Variants of a nanobody designed against an anti-sigma factor antagonist

The target is an anti-sigma factor antagonist from Mycobacteriales.

Target sequence: MTIDNAQPSSLVVLVTRKGSTTVVSVRGVVDLQTAPQLTESIDAVLAENVPTTLIVDLTDVSFLASVGMTVLIEVSRRVADTANFAVVADGPSTKRPMTLMGIDQMITVYTDLDAALAAVPSSGE

Starting nanobody, numbered sequentially rather than by an antibody scheme: EVQLLESGGGEVQPGGSLRLSCAASGFTFSDYSMSWYRQAPGKQREWVSIIFPGGSTEYAESVKGRFTISRDNAKNTLYLQMSSLRAEDTAVYYCARFPSLGLSGSGGGGDQYWGQGTLVTVKP

All structures and binding effects here come from computation, not measurement.

1. The binder receives glycine in place of Pro99 and phenylalanine in place of Gly110, both in CDR3. Pro99 rests against target Ser66 and Met101 and hydrogen-bonds through its backbone to Thr70, while Gly110 grazes target Leu32 and Val67. When these changes enter the starting design, the initial reference, predicted binding is greatly weakened. No reliable pose emerges, perhaps because glycine loosens the loop or phenylalanine crowds it.

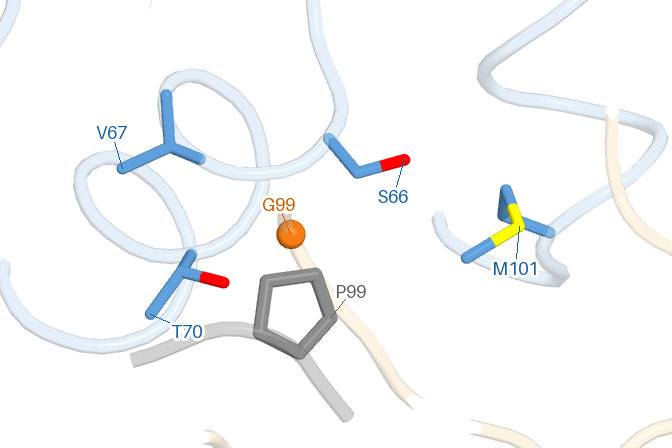
Glycine in place of Pro99, with the old side chain gray, the new residue orange, and target Ser66, Val67, Thr70 and Met101 blue. In every panel, a dashed line is a polar contact in that particular model; some don't hold up in repeat predictions, and the text doesn't count them.

2. This mutant has serine in place of Phe52 in CDR2 and glycine in place of Ser100 in CDR3. Phe52 lies against target Ile73 and Arg77, and Ser100 just reaches target Thr70. The mutant is predicted to be a much weaker binder than the reference. It cannot be placed with confidence, and either lost aromatic packing or added loop flexibility could be responsible.

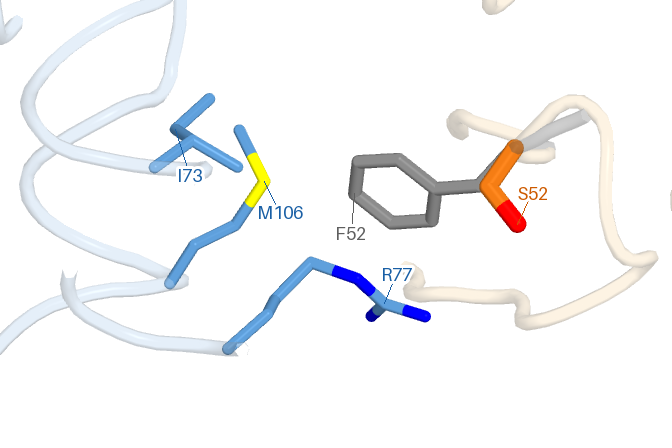
Serine in place of Phe52, overlaid on the reference pose, with target Ile73, Arg77 and Met106.

3. CDR3 takes tyrosine in place of Pro99 and leucine in place of Gln112. Both original residues touch target Met101, and the proline also meets target Ser66 and Thr70. The mutant is expected to bind less tightly than the reference. Its pose is uncertain, so contacts cannot explain the loss.

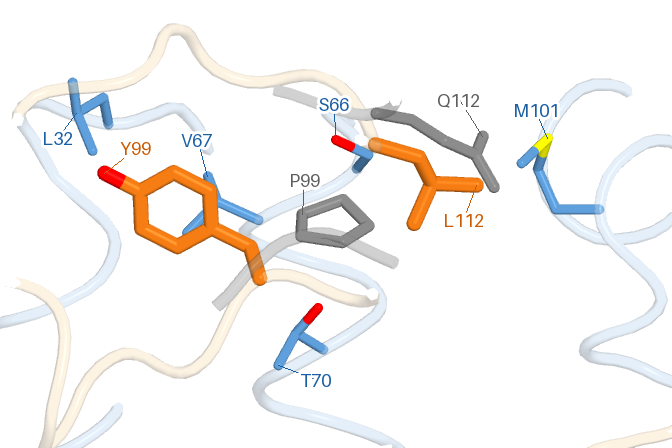
Tyrosine in place of Pro99 and leucine in place of Gln112, with target Ser66, Thr70 and Met101.

4. The only change is valine in place of Gln112, the CDR3 residue lying against target Met101. With this change, predicted binding is greatly improved, and the mutant becomes the reference. Valine keeps the contact, binder Trp114 joins it on target Met101, and binder Ile50 now meets target Met106. A compact, nonpolar side chain probably suits the methionine better than a polar amide does.

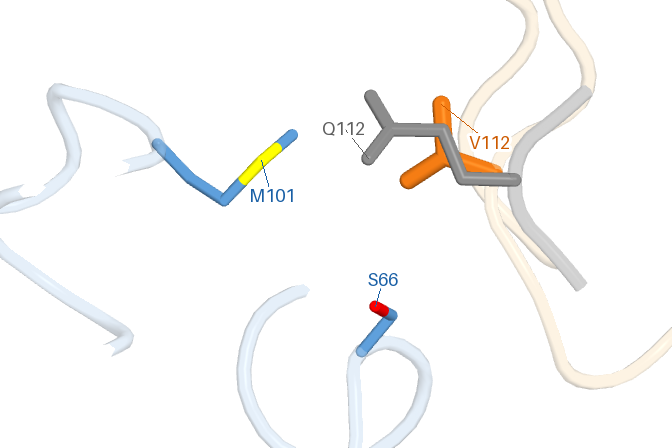
Valine in place of Gln112, with target Ser66 and Met101.

5. CDR2 takes leucine in place of Ile50, which touches target Met106, and tyrosine in place of Phe52, which touches target Ile73 and Arg77. This mutant is a stronger binder in the prediction, and both changes are carried forward. Those contacts persist, and Tyr52 adds a hydrogen bond to the backbone of target Ile73. Binder Ser56 now leans on target Arg77 without hydrogen-bonding to it, and binder Glu58 trades a salt bridge with that arginine for contact with target Met106. The tyrosine hydroxyl plausibly helps, but its effect is not separated from the leucine's.

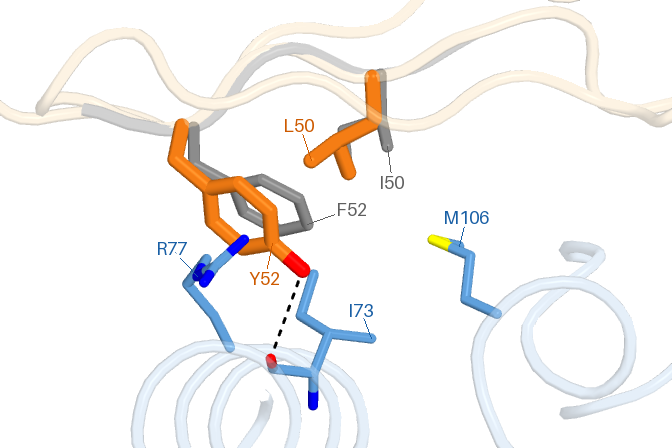
Leucine in place of Ile50 and tyrosine in place of Phe52, with target Ile73, Arg77 and Met106.

6. The changes are glutamine in place of Tyr52, which engages target Ile73 and Arg77, and methionine in place of Gly110, now hydrogen-bonded backbone to backbone with target Val67. The mutant is computed to bind far less tightly than the reference. No dependable pose results. Glutamine lacks the ring's flat surface, and methionine may not fit where glycine does.

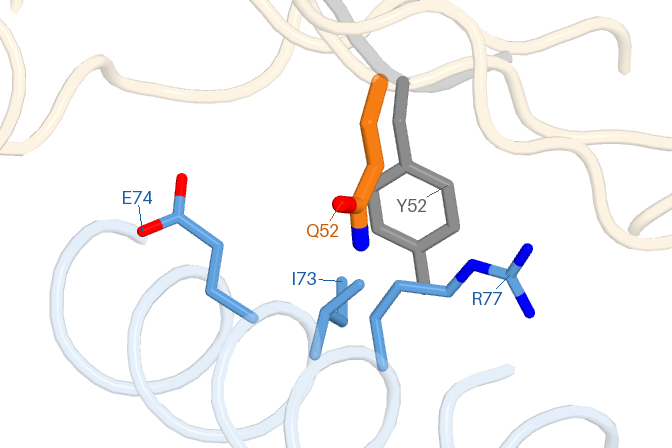
Glutamine in place of Tyr52, with target Ile73, Glu74 and Arg77.

7. The binder carries isoleucine in place of Leu50, which touches target Met106, and histidine in place of Pro99, which touches target Ser66 and Val67 and bonds to Thr70. When both enter the reference, modelled binding is sharply weakened. Ile50 keeps its contact, but His99 only rests against target Thr70. Binder Asp111 gains a hydrogen bond to target Ser66, while binder Tyr52 loses its own to target Ile73, and binder Phe98 exchanges target Ile103 for Thr70. Since earlier designs accommodate Ile50, losing the proline is the likelier cause.

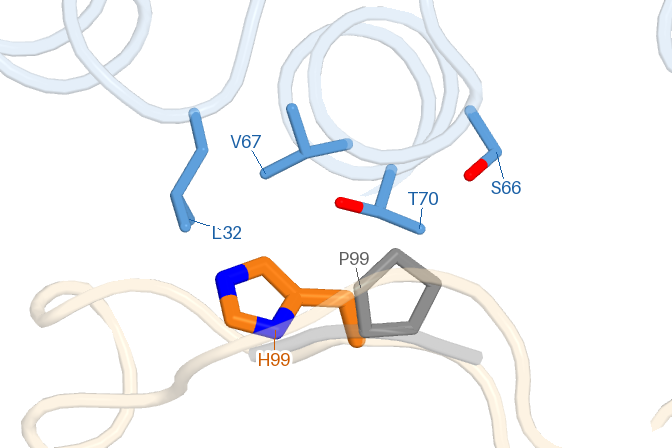
Histidine in place of Pro99, with target Ser66, Val67 and Thr70.

8. CDR3 has glycine in place of both Leu101, which sits on target Val67 and Val71, and Val112, which sits on target Met101. The mutant is predicted to be a far weaker binder than the reference. Its position on the target is unresolved, consistent with stripping nonpolar side chains from two patches at once.

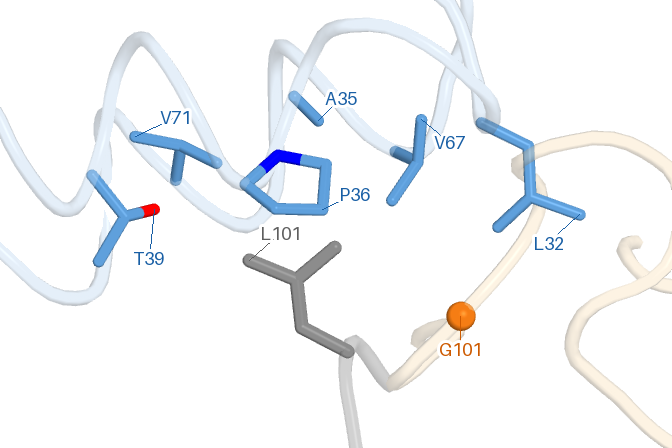
Glycine in place of Leu101, overlaid on the reference pose, with target Ala35, Pro36, Val67 and Val71.

9. The single change is aspartate in place of Gly54, a CDR2 residue with no consistent target contact. The mutant is expected to bind less tightly than the reference. Asp54 only brushes target Arg77, which may be too little to repay the cost of replacing a flexible glycine with a charged residue.

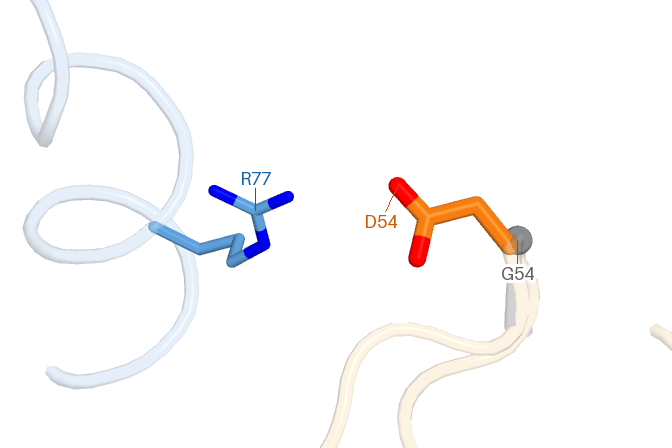
Aspartate in place of Gly54, with target Arg77.

10. This mutant has asparagine in place of Ser56, which leans on target Arg77 from CDR2, and tyrosine in place of Asp111, which skims target Ser66 from CDR3. With these changes in the reference, computed binding is greatly weakened. Both new side chains are larger, but without a trustworthy pose the cause remains open.

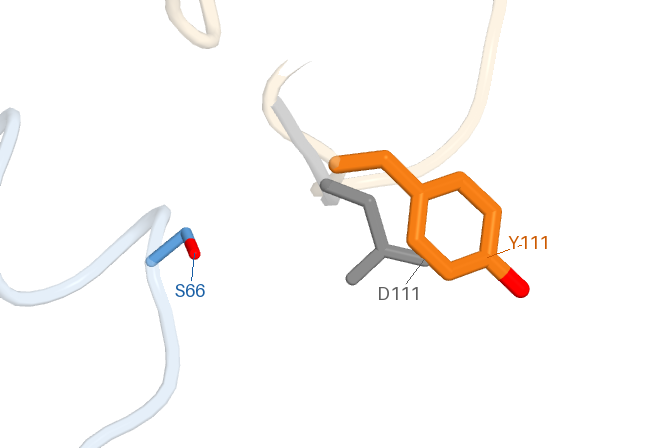
Tyrosine in place of Asp111, overlaid on the reference pose, with target Ser66.

11. The binder takes valine in place of Leu50, next to target Met106, and lysine in place of Leu101, next to target Val67 and Val71. The result is a much weaker predicted binder than the reference. No settled pose is found. A charge probably suits the target's valine patch poorly, though the shorter side chain at binder position 50 may also contribute.

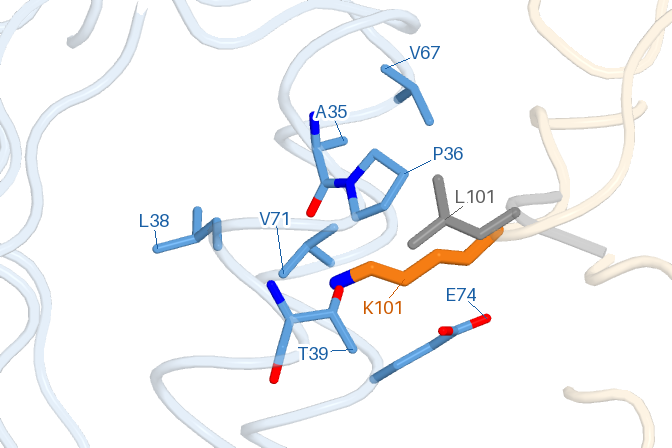
Lysine in place of Leu101, overlaid on the reference pose, with target Ala35, Val67, Val71 and Glu74.

12. The changes are phenylalanine in place of Tyr52, which contacts target Ile73 and Arg77, and glycine in place of Val112, which contacts target Met101. The mutant is modelled as binding far less tightly than the reference, and its placement is unreliable. Phenylalanine cannot make the tyrosine's hydrogen bond, but earlier designs tolerate it, so losing the valine may matter more.

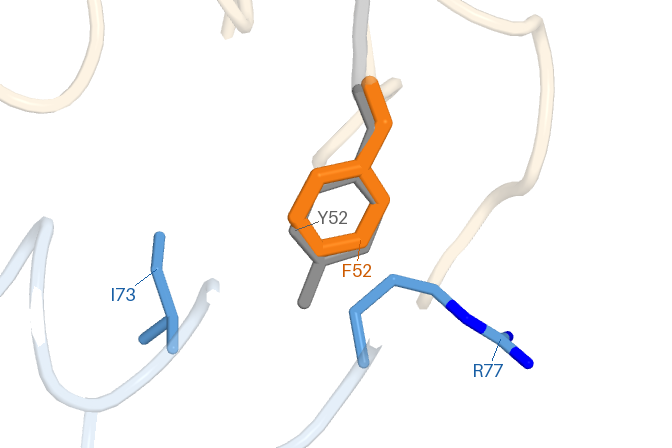
Phenylalanine in place of Tyr52, overlaid on the reference pose, with target Ile73 and Arg77.

13. CDR2 receives aspartate in place of Gly54, which has no regular partner, and lysine in place of Glu58, which touches target Met106. When the pair is introduced, predicted binding is improved, and the mutant becomes the reference. Asp54 forms a salt bridge with target Arg77. Lys58 lies against target Met106 and hydrogen-bonds to its backbone and to target Ser76. Binder Ser56 regains its bond to the arginine, and binder Leu50 shifts from target Met106 to Ile73. Because Asp54 alone is unfavorable in mutant 9, Lys58 makes the difference here, perhaps through its new bonds and by offsetting the loop's negative charge. Lys58 alone is untested.

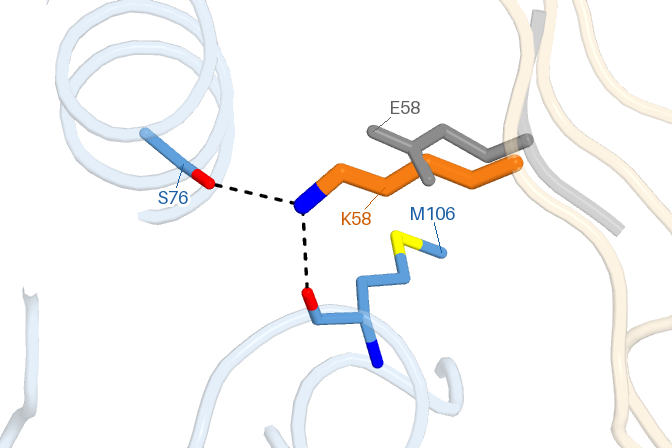
Lysine in place of Glu58, with target Ser76 and Met106.

14. The sole change is aspartate in place of Tyr52, which covers target Ile73 and Arg77 and bonds to the isoleucine's backbone. This mutant is predicted to be a weaker binder than the reference. Asp52 forms a salt bridge with target Arg77 but leaves Ile73, and binder Ser56 loses its hydrogen bond to the arginine. Another charge pair apparently cannot replace the tyrosine's packing and hydrogen bond.

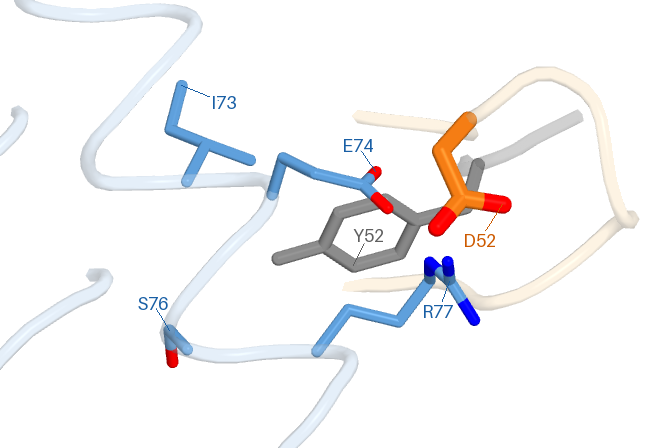
Aspartate in place of Tyr52, with target Ile73 and Arg77.

15. CDR3 takes methionine in place of Phe98, which touches target Ile73 and Ile103, and glutamine in place of Pro99, which meets target Ser66, Val67 and Thr70. The mutant is expected to bind much less tightly than the reference. Met98 only grazes target Ile73 and Met101, Gln99 touches target Val67 and Thr70 without the backbone hydrogen bond, and binder Trp114 leaves target Met101. Exchanging two rings for flexible chains probably costs the loop its fit.

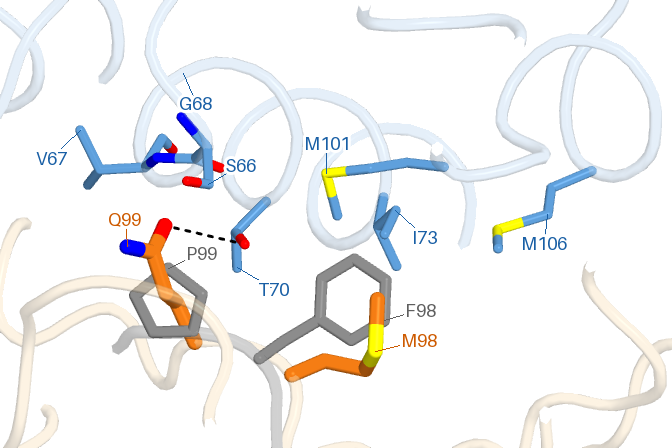
Methionine in place of Phe98 and glutamine in place of Pro99, with target Val67, Thr70, Ile73 and Met101.

16. The binder has tryptophan in place of Ser33, a CDR1 residue just reaching target Ile73, and glutamine in place of Tyr52, which engages target Ile73 and Arg77. With both in the reference, predicted binding is greatly weakened. Trp33 lies against target Ile73 and Glu74, but Gln52 scarcely reaches the tyrosine's partners, and binder Leu50 and Ser56 lose their contacts with them. The new ring seems not to compensate, and may itself displace CDR2.

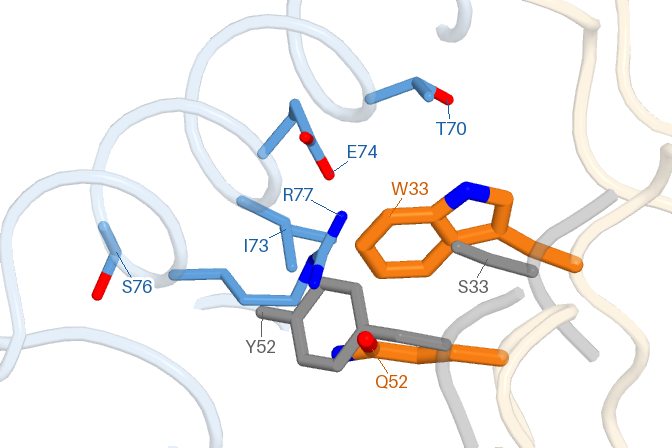
Tryptophan in place of Ser33 and glutamine in place of Tyr52, with target Ile73, Glu74 and Arg77.

The best design overall is mutant 13, which differs from the start by carrying Leu50, Tyr52, Asp54, Lys58 and Val112. Its interface is confidently modelled, and its predicted binding is far better than that of the starting design.

Final sequence: EVQLLESGGGEVQPGGSLRLSCAASGFTFSDYSMSWYRQAPGKQREWVSLIYPDGSTKYAESVKGRFTISRDNAKNTLYLQMSSLRAEDTAVYYCARFPSLGLSGSGGGGDVYWGQGTLVTVKP

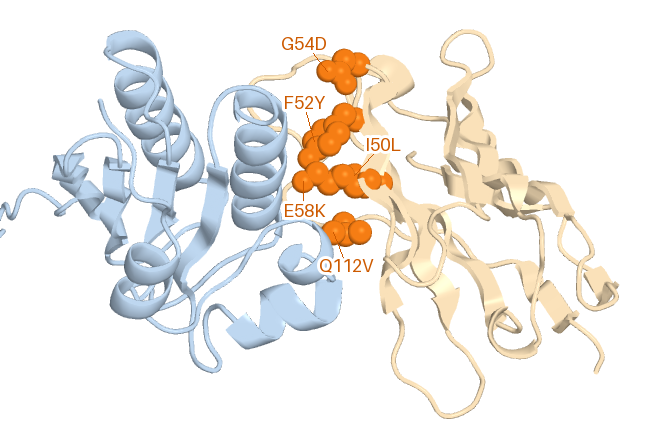
The final complex, with the target pale blue, the binder pale orange and side chains that differ from the start as orange spheres.

The predictions favor a binder that covers this largely helical site with nonpolar side chains. The clearest preference is for valine over glutamine at binder position 112, where it joins framework Tyr37 and Trp114 around target Met101. Framework Trp47 covers target Gln105 and Met106. In CDR3, the favored designs keep aromatic Phe98 on target Ile73 and Ile103, rigid Pro99 bonded to target Thr70, and aliphatic Leu101 on target Val67 and Val71, although these three are tested only in paired changes.

In CDR2, the predictions favor Leu50 against target Ile73 and an aromatic residue at binder position 52, with tyrosine in the best design, across target Ile73 and Arg77. Charged residues fare well in combination, with binder Asp54 facing target Arg77 and binder Lys58 bonding to target Ser76 and the Met106 backbone. The predictions disfavor Asp54 without Lys58, as well as mutants that remove the ring at binder position 52, replace Pro99, or put glycine or a charge in place of CDR3's nonpolar contacts.